A nanobody against dihydroneopterin aldolase, edit by edit

We start with a nanobody that sits against a mostly helical surface of dihydroneopterin aldolase, a folate biosynthesis enzyme, from Rhodospirillales.

Target: MRIMDQKIILQRMVVDCQIGIHPHEKAGPQAITVDVTLGLSASLAAQNDDILTTVDYDQVWNGVHELVKARPYNLQETLCAAIAELCLALDNVDQVWVRTGKPDIYPDCESISYQLHALADAAAGS

Starting design: QVQLVETGGGLVQPGGSLRLSCTASGFTNDKNVLTWYRQAPGKQRELVAVIFVLLGFTNYTDSVRGRFTISRDNTKNMVYLQMNSLKPEDTAVYYCNVNFSNSWGQGTQVTVSS

Backbone model:
């Protein structure tokens, strides 16, 4: 067997975040959704049932919660980029897909979402 | 090899101050998130302070806000926690961390008692 692609998915975290530019959004937090997909480095293909050879997704969950508590945000783009930088700082994560959604903005819209896909820089800038 | 070394702990009277230091080496990625945790006897390790280096902001748990300051030295591989107005409930082993990793040092003991 040859594994070509490995991902860890944190699907639909619901968090309270002060985010947006409208006055009612600046007055306090709102519930948002966060989806994170971690693309694992190819070097993890030969795992030996060892936690040291995988990504600890608790660190992503903890990091997302701390990012949303740490400050208000104006744009979903800014929050998504911050989450992506957190995830790409983890060992064995080579790429990430991040999506945030505001489910309560419009009555006829399930959510207003922003998504990005980011790759780790090779050795910080090659 | 990832290495985290905490120093600067000790015994101090209530109302006193300590400055904790941490060196972090062996990480393959940039050190974008710097944290301090503490663990009191019989309790789980809790986040105390965080600095998001590239985003340029800090946060603190409520019980230390206004008393503790996390910082870093850009020219050295150092993270600091300045602890002022120390209280007995601040007694714990303090740990630094980088990028919310699962790598931990031995920590440094802080004891606040009269």
């Amino acid at each position: 067997m040859r594994i070509m692609d490995q991902k860890i998915i944190l699907q639909r975290m619901v968090v309270d975040c002060q985010i947006g530019i409208h006055p009612h959004e600046k007055a306090g937090p709102q519930a948002i959704t966060v989806d994170v997909t971690l693309g694992l480095s190819a070097s993890l293909a030969a795992q030996n049932d060892d936690i040291l050879t995988t990504v600890d997704y608790d660190q992503v969950w903890n990091g997302v919660h701390e990012l949303v508590k740490a400050r208000p945000y104006n744009l979903q783009e800014t929050l998504c980029a911050a989450i992506a930088e957190l995830c790409l700082a983890l060992d064995n994560v080579d790429q990430v897909w991040v999506r945030t959604g505001k489910p309560d903005i419009y009555p006829d819209c399930e959510s207003i979402s922003y998504q990005l896909h980011a790759l780790a820089d090779a050795a910080a800038g090659s | 090899q990832v290495q985290l070394v905490e120093t600067g702990g000790g015994l101090v009277q209530p109302g006193g101050s300590l400055r904790l230091s941490c060196t972090a080496s062996g990480f393959t990625n940039d050190k974008n998130v710097l944290t301090w945790y503490r663990q009191a006897p019989g309790k789980q390790r809790e986040l105390v302070a965080v600095i998001f280096v590239l985003l340029g902001f800090t946060n603190y748990t409520d019980s230390v806000r206004g008393r503790f300051t996390i910082s870093r030295d850009n020219t050295k591989n150092m993270v600091y926690l300045q602890m002022n107005s120390l209280k007995p409930e601040d007694t714990a082993v303090y740990y630094c961390n980088v990028n919310f990793s699962n790598s931990w040092g031995q920590g440094t003991q802080v004891t606040v008692s009269s």

Numbering runs sequentially along each chain, with no antibody scheme. All the structures and binding effects we discuss are computed, and none has been measured.

From CDR3, Phe100 rests on target Gly63 and Leu86, with Asn99 against target Ala89. From CDR2, Phe52, Leu54, Leu55 and Asn59 meet target Leu67, Glu85, Ala82 and Ala70, respectively. CDR1 makes hydrogen bonds along target Leu88 to Asp91, and framework Leu47 leans on target Glu66.

1. We begin with Phe100Ile, in CDR3, which is predicted to improve binding. The branched side chain keeps the ring's contacts with target Gly63 and Leu86 and adds Leu67, while the backbone still bonds to target Gln59. A better hydrophobic fit may be the reason, though contacts also change elsewhere: binder Val33 reaches target Leu86, for example, and binder Leu47 leaves target Glu66. We carry the edit forward.

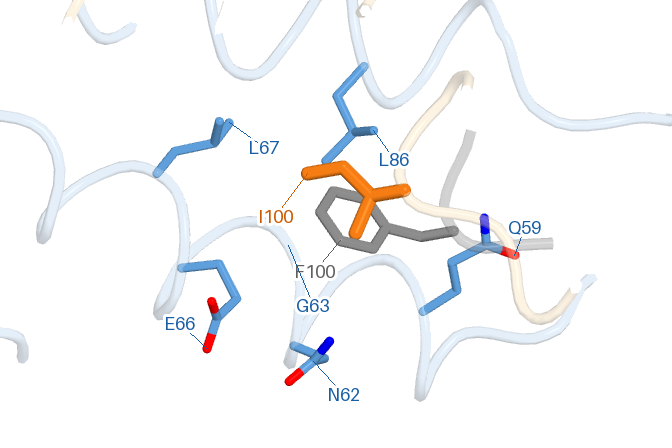
Phe100Ile, with the old side chain in gray, the new one in orange, and target residues including Gly63, Leu67 and Leu86 in blue. Throughout, dashed lines are the polar contacts of just the one model drawn; the description keeps to bonds found in a majority of the models.

2. This variant combines Phe52Met, Val53Lys and Thr58Ser in CDR2 with the reversal Ile100Phe, and computed binding goes up. The pose shifts. The restored ring now spans target Asn62, Gly63, Glu66, Leu67 and Leu86, and its backbone bond moves from target Gln59 to Asn62. Binder Met52 and Lys53 retain their predecessors' contacts, Ser58 stays off the target, and framework Tyr37 gains target Glu66. No single edit can take the credit, and all four enter the best design so far.

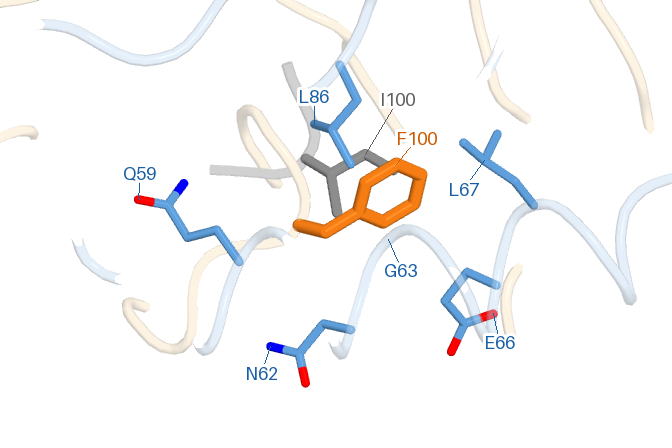
Ile100Phe among target Asn62, Gly63, Glu66, Leu67 and Leu86.

3. Asp30Ser, in CDR1, leaves predicted binding about the same. Neither side chain touches the target steadily, which may be why removing the charge matters little. We keep aspartate.

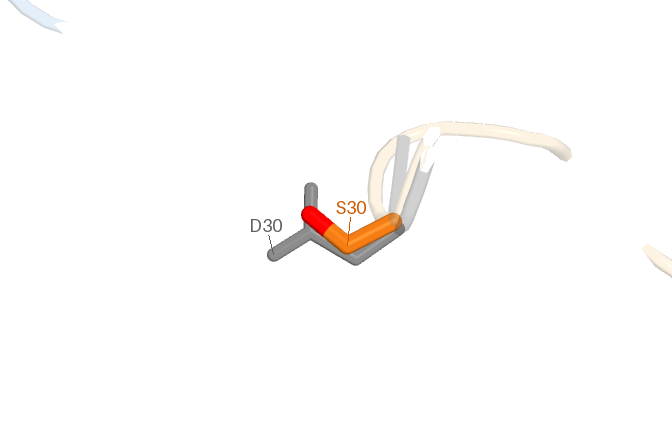
Asp30Ser, with no target residue near enough to draw.

4. With Thr28Ser, also in CDR1, the predicted effect is neutral. This position lost its hydrogen bond to target Asp91 in the first variant, and trimming a methyl group creates no new contact. Threonine stays.

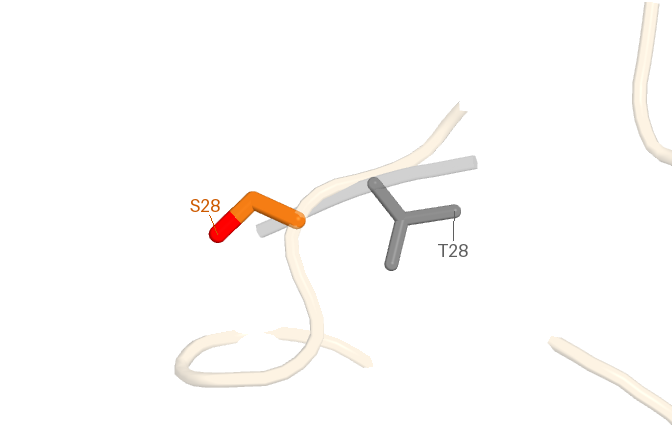
Thr28Ser, too far from the target for any of its residues to appear.

5. Next is Phe57Glu, in CDR2, and computed binding hardly moves. The ring lies against target Arg71, whereas glutamate, despite its complementary charge, finds no lasting partner. Hydrogen bonds from binder Leu55 to target Glu85 and from binder Asn59 to target Ala70 also go, while binder Leu54 picks up target Ala81. We set the edit aside.

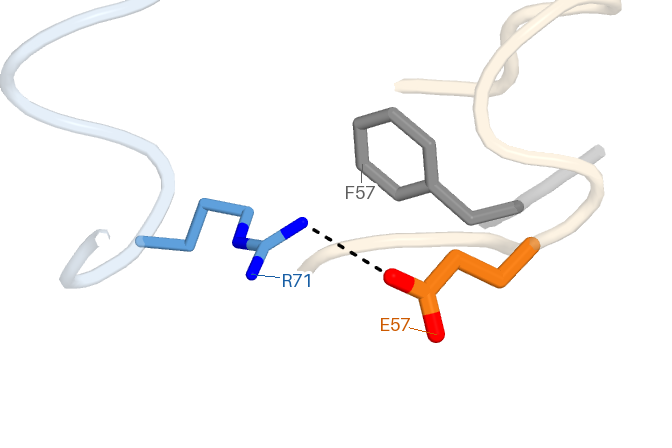
Phe57Glu beside target Arg71.

6. Phe57Asn makes essentially no difference to predicted affinity. Again the contact with target Arg71 disappears, along with the bond from binder Asn59 to target Ala70. Both therefore look dispensable, but with nothing gained, Phe57 remains.

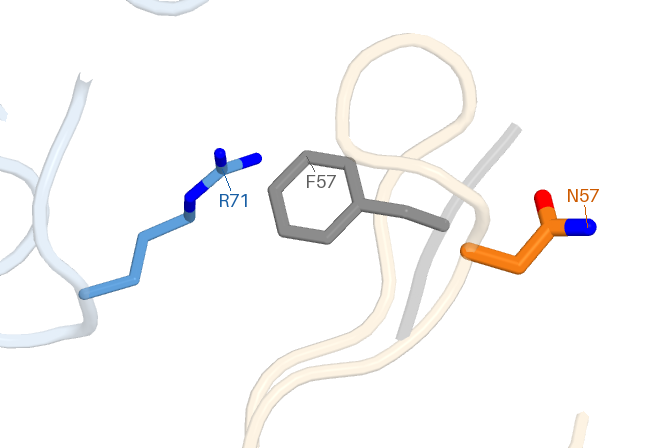
Phe57Asn beside target Arg71.

7. Together, Lys31Tyr, Met52Arg, Asn59Trp and Val98Gln are expected to reduce affinity sharply. Beforehand, binder Met52 sits among target Leu67, Ala82 and Glu85, Lys31 touches target Ala89, Asn59 meets target Ala70 and Arg71, and Val98 grazes target Gln59. Afterwards, the nanobody cannot be placed reliably. Arginine may be hard to accommodate in a partly hydrophobic site, or tryptophan may be too bulky, but we cannot separate the causes. None of these edits is kept.

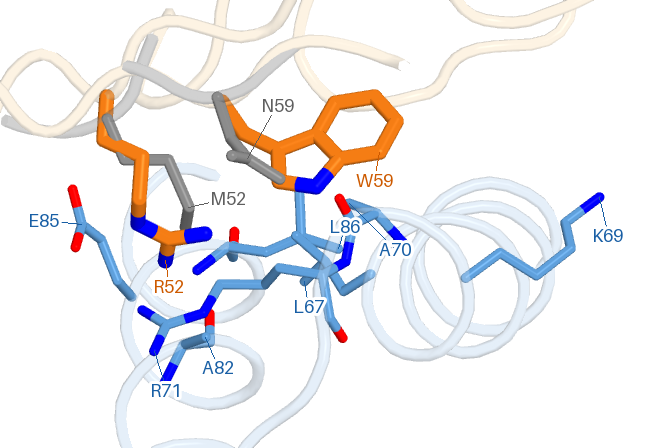
Met52Arg and Asn59Trp, with the variant overlaid on the earlier pose, near target Leu67, Ala70, Arg71, Ala82 and Glu85.

8. Lys53Gly, in CDR2, is predicted to impair binding. The backbone hydrogen bond to target Glu85 survives, and binder Leu55 even gains packing there, so the contacts do not explain the loss. Perhaps glycine loosens the loop, or the positive charge is useful near that glutamate. We retain lysine.

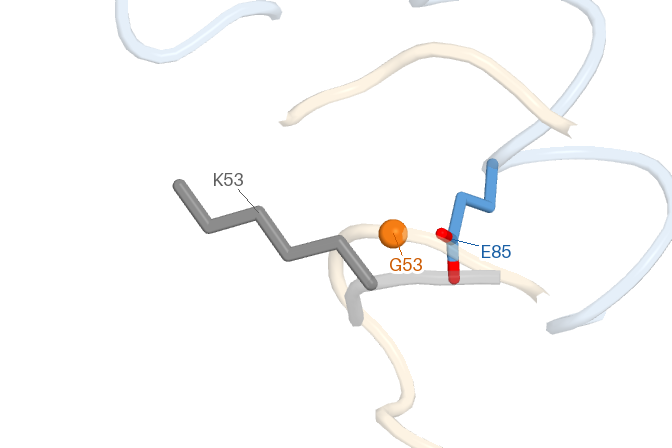
Lys53Gly next to target Glu85.

9. For Phe57Tyr, computed binding holds roughly level. Tyrosine rests on target Arg71 as phenylalanine does, and its hydroxyl adds no hydrogen bond to the target. The best design so far is unchanged.

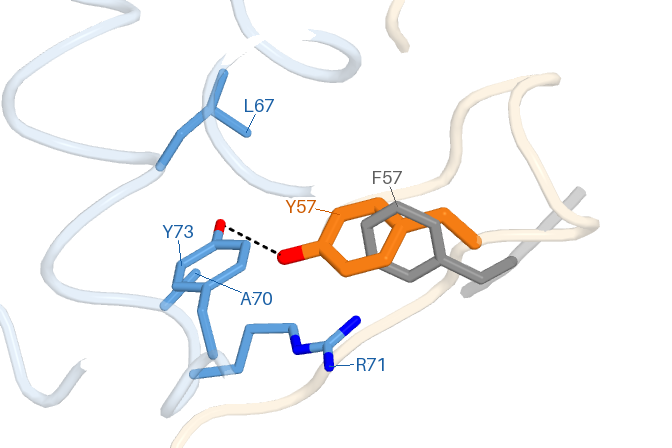
Phe57Tyr with target Leu67, Ala70, Arg71 and Tyr73.

10. Now take Lys31Arg, Leu55Gln, Asn59Asp and Val98Phe, whose joint predicted effect is negative. Binder Arg31 adds a hydrogen bond to the backbone of target Leu88, Asp59 trades its bond to target Ala70 for a salt bridge with target Arg71, and position 98 still only brushes target Gln59. Meanwhile, Gln55 gives up leucine's hold on target Ala81, Ala82 and Glu85. The lost hydrophobic packing plausibly outweighs the new polar contacts, although that edit is not tested alone. The variant is dropped.

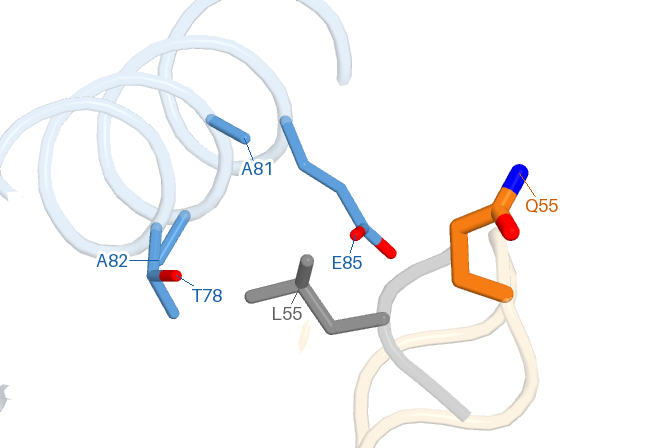
Leu55Gln facing target Thr78, Ala81, Ala82 and Glu85.

11. With Met52Phe, Leu54Lys, Leu55Ile and Asn99Gln, computed binding goes down steeply. The three CDR2 positions keep their partners, and Lys54 adds a salt bridge to target Asp121. In CDR3, however, Gln99 exchanges target Gln59 and Leu90 for Leu86 and Ala89, and binder Asn102 loses its hydrogen bonds to target Asp58 and Asn62. A disturbed CDR3 is one possible explanation. We discard all four edits.

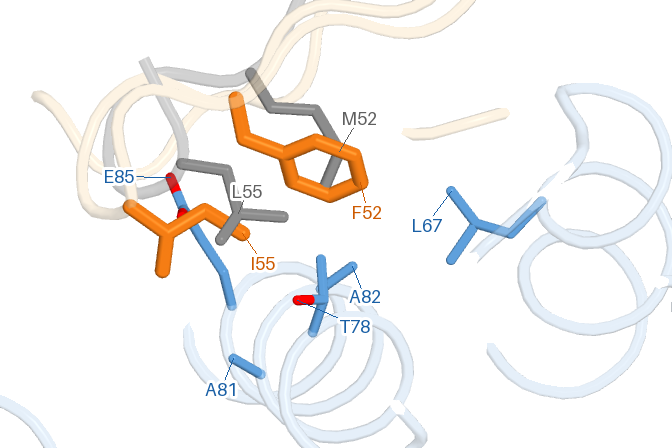
Leu55Ile and Met52Phe against target Leu67, Ala81, Ala82 and Glu85.

12. The combination of Asn32Gln, Lys53His, Phe57Gln and Phe100Tyr is predicted to impair binding severely. Binder Gln32 remains at the fringe of target Ala89, His53 keeps the backbone bond to target Glu85, and Gln57 lets go of target Arg71. Tyr100 preserves most of the ring's contacts but loses target Leu67. Its hydroxyl may suit that hydrophobic surface poorly, and losing Lys53 may also contribute. Nothing is carried forward.

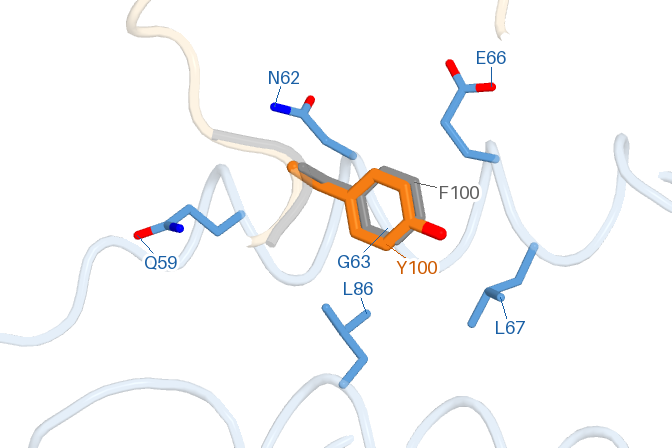
Phe100Tyr amid target Asn62, Gly63, Glu66, Leu67 and Leu86.

13. Asn99Leu, in CDR3, is expected to reduce affinity. The backbone still bonds to target Gln59, but the side chain moves from target Leu90 to Leu86. Glutamine here also loses that Leu90 contact, which suggests that asparagine's particular fit matters more than added hydrophobicity. Asparagine stays.

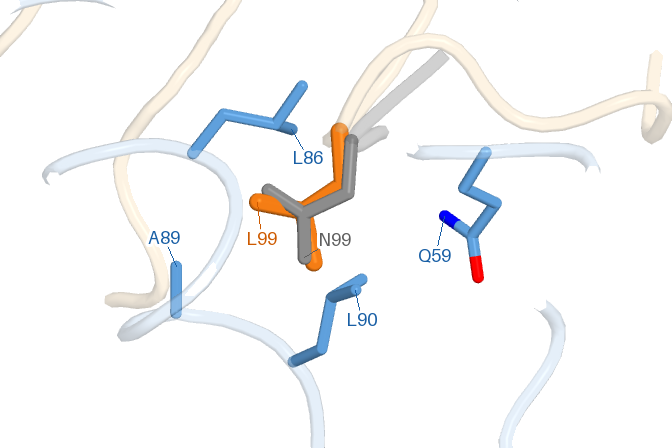
Asn99Leu with target Gln59, Leu86, Ala89 and Leu90.

14. For Asn29Val, in CDR1, the predicted effect is positive. Neither residue has a steady target contact in this pose, and elsewhere binder Lys31 and Ser101 come away from target Ala89 and Gln59, respectively. The contacts do not account for the gain, and an effect on loop shape is only a guess. This becomes the best design so far.

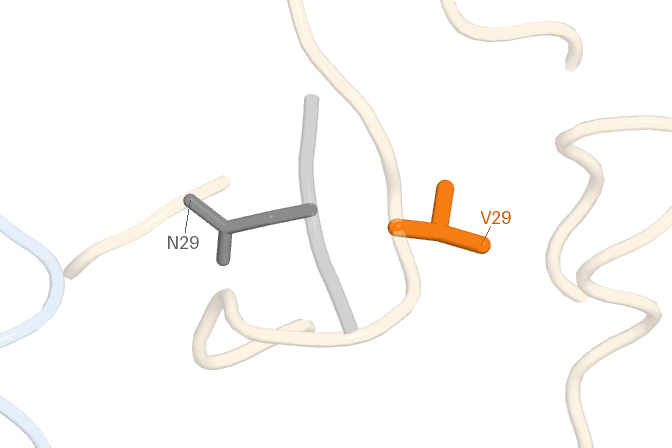
Asn29Val, with the old binder overlaid on the new pose and no target residue close enough to show.

15. Phe100Leu sends computed binding down sharply. Phenylalanine covers target Asn62, Gly63, Glu66, Leu67 and Leu86, and with leucine no dependable pose emerges. Glycine leaves a hollow on a helix that a flat ring can fill, and this pose probably relies on that fit. Isoleucine's earlier advantage belongs to a different pose and CDR2 sequence. We keep the ring.

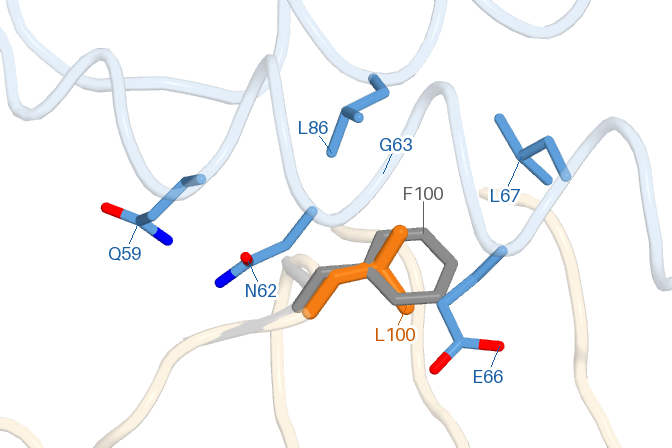
Phe100Leu, with the variant superposed on the earlier pose, near target Gly63, Glu66, Leu67 and Leu86.

16. Lys53Asp, Val98Tyr, Asn99Arg and Phe100Tyr come together, and the predicted effect is strongly negative. The old residues supply backbone bonds to target Glu85, Gln59 and Asn62, along with the ring's packing, but the variant's placement is too uncertain to compare contacts. Three of these positions are sensitive to single edits, so several causes are possible. We leave this variant behind.

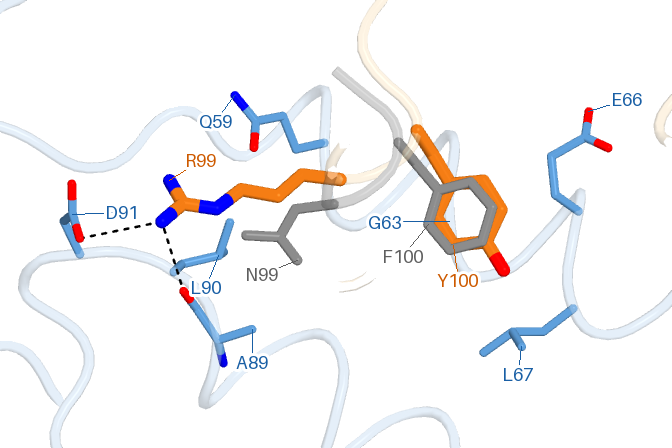
Phe100Tyr and Asn99Arg with target Gln59, Gly63, Leu67, Leu90 and Asp91.

17. Lys53Thr is expected to reduce affinity. Threonine, like glycine, preserves the backbone bond to target Glu85. Since it is far less flexible than glycine, a looser loop is unlikely to explain both results. A more consistent inference is that lysine's long, positive side chain suits these acidic surroundings. Lysine is retained.

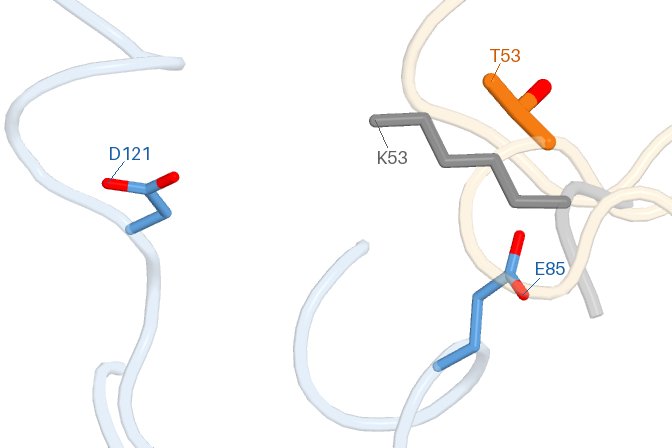
Lys53Thr near target Glu85 and Asp121.

The best design overall is variant 14, which carries Asn29Val, Phe52Met, Val53Lys and Thr58Ser. It is predicted to bind far better than the start, and its interface is modelled with confidence.

Final design: QVQLVETGGGLVQPGGSLRLSCTASGFTVDKNVLTWYRQAPGKQRELVAVIMKLLGFSNYTDSVRGRFTISRDNTKNMVYLQMNSLKPEDTAVYYCNVNFSNSWGQGTQVTVSS

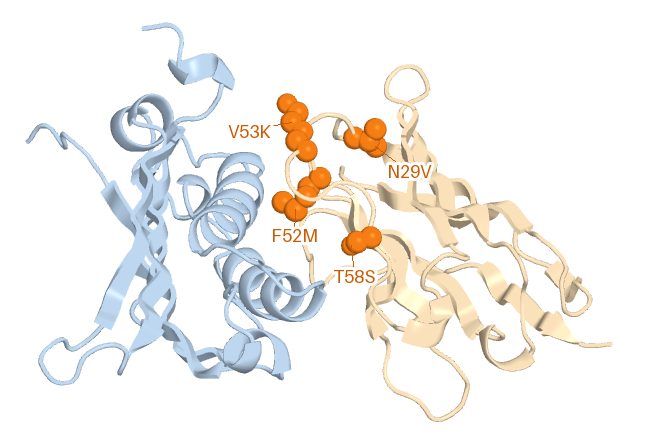
The final complex, with the target in pale blue, the binder in pale orange, and side chains that differ from the start as orange spheres.

So what does this target want from a binder? In the final pose, the predictions favor phenylalanine at binder position 100, lying over target Gly63, Leu67 and Leu86. Beside it they favor asparagine at 99, against target Leu86 and Leu90, with CDR3 hydrogen bonds to target Gln59 and Asn62 intact. Binder Val33, Tyr37 and Asn102 add contacts, though alternatives there are untested.

In CDR2, the favored arrangement has hydrophobic Met52 and Leu55 over target Ala82, with the backbones of Lys53 and Leu54 bonded to target Glu85. Lysine is preferred at 53 over glycine or threonine. Away from the contact surface, valine is favored at binder position 29 for reasons that remain unclear, while positions 28, 30 and 57 tolerate the single edits tried.

The predictions argue against leucine at binder position 99 or 100 and against giving up Lys53. More tentatively, because these edits come in groups, they disfavor tyrosine at 100, arginine at 52 and glutamine at 55. Both variants that add a salt bridge have lower computed binding, so the predictions favor preserving the central packing and hydrogen bonds over adding charge pairs around them.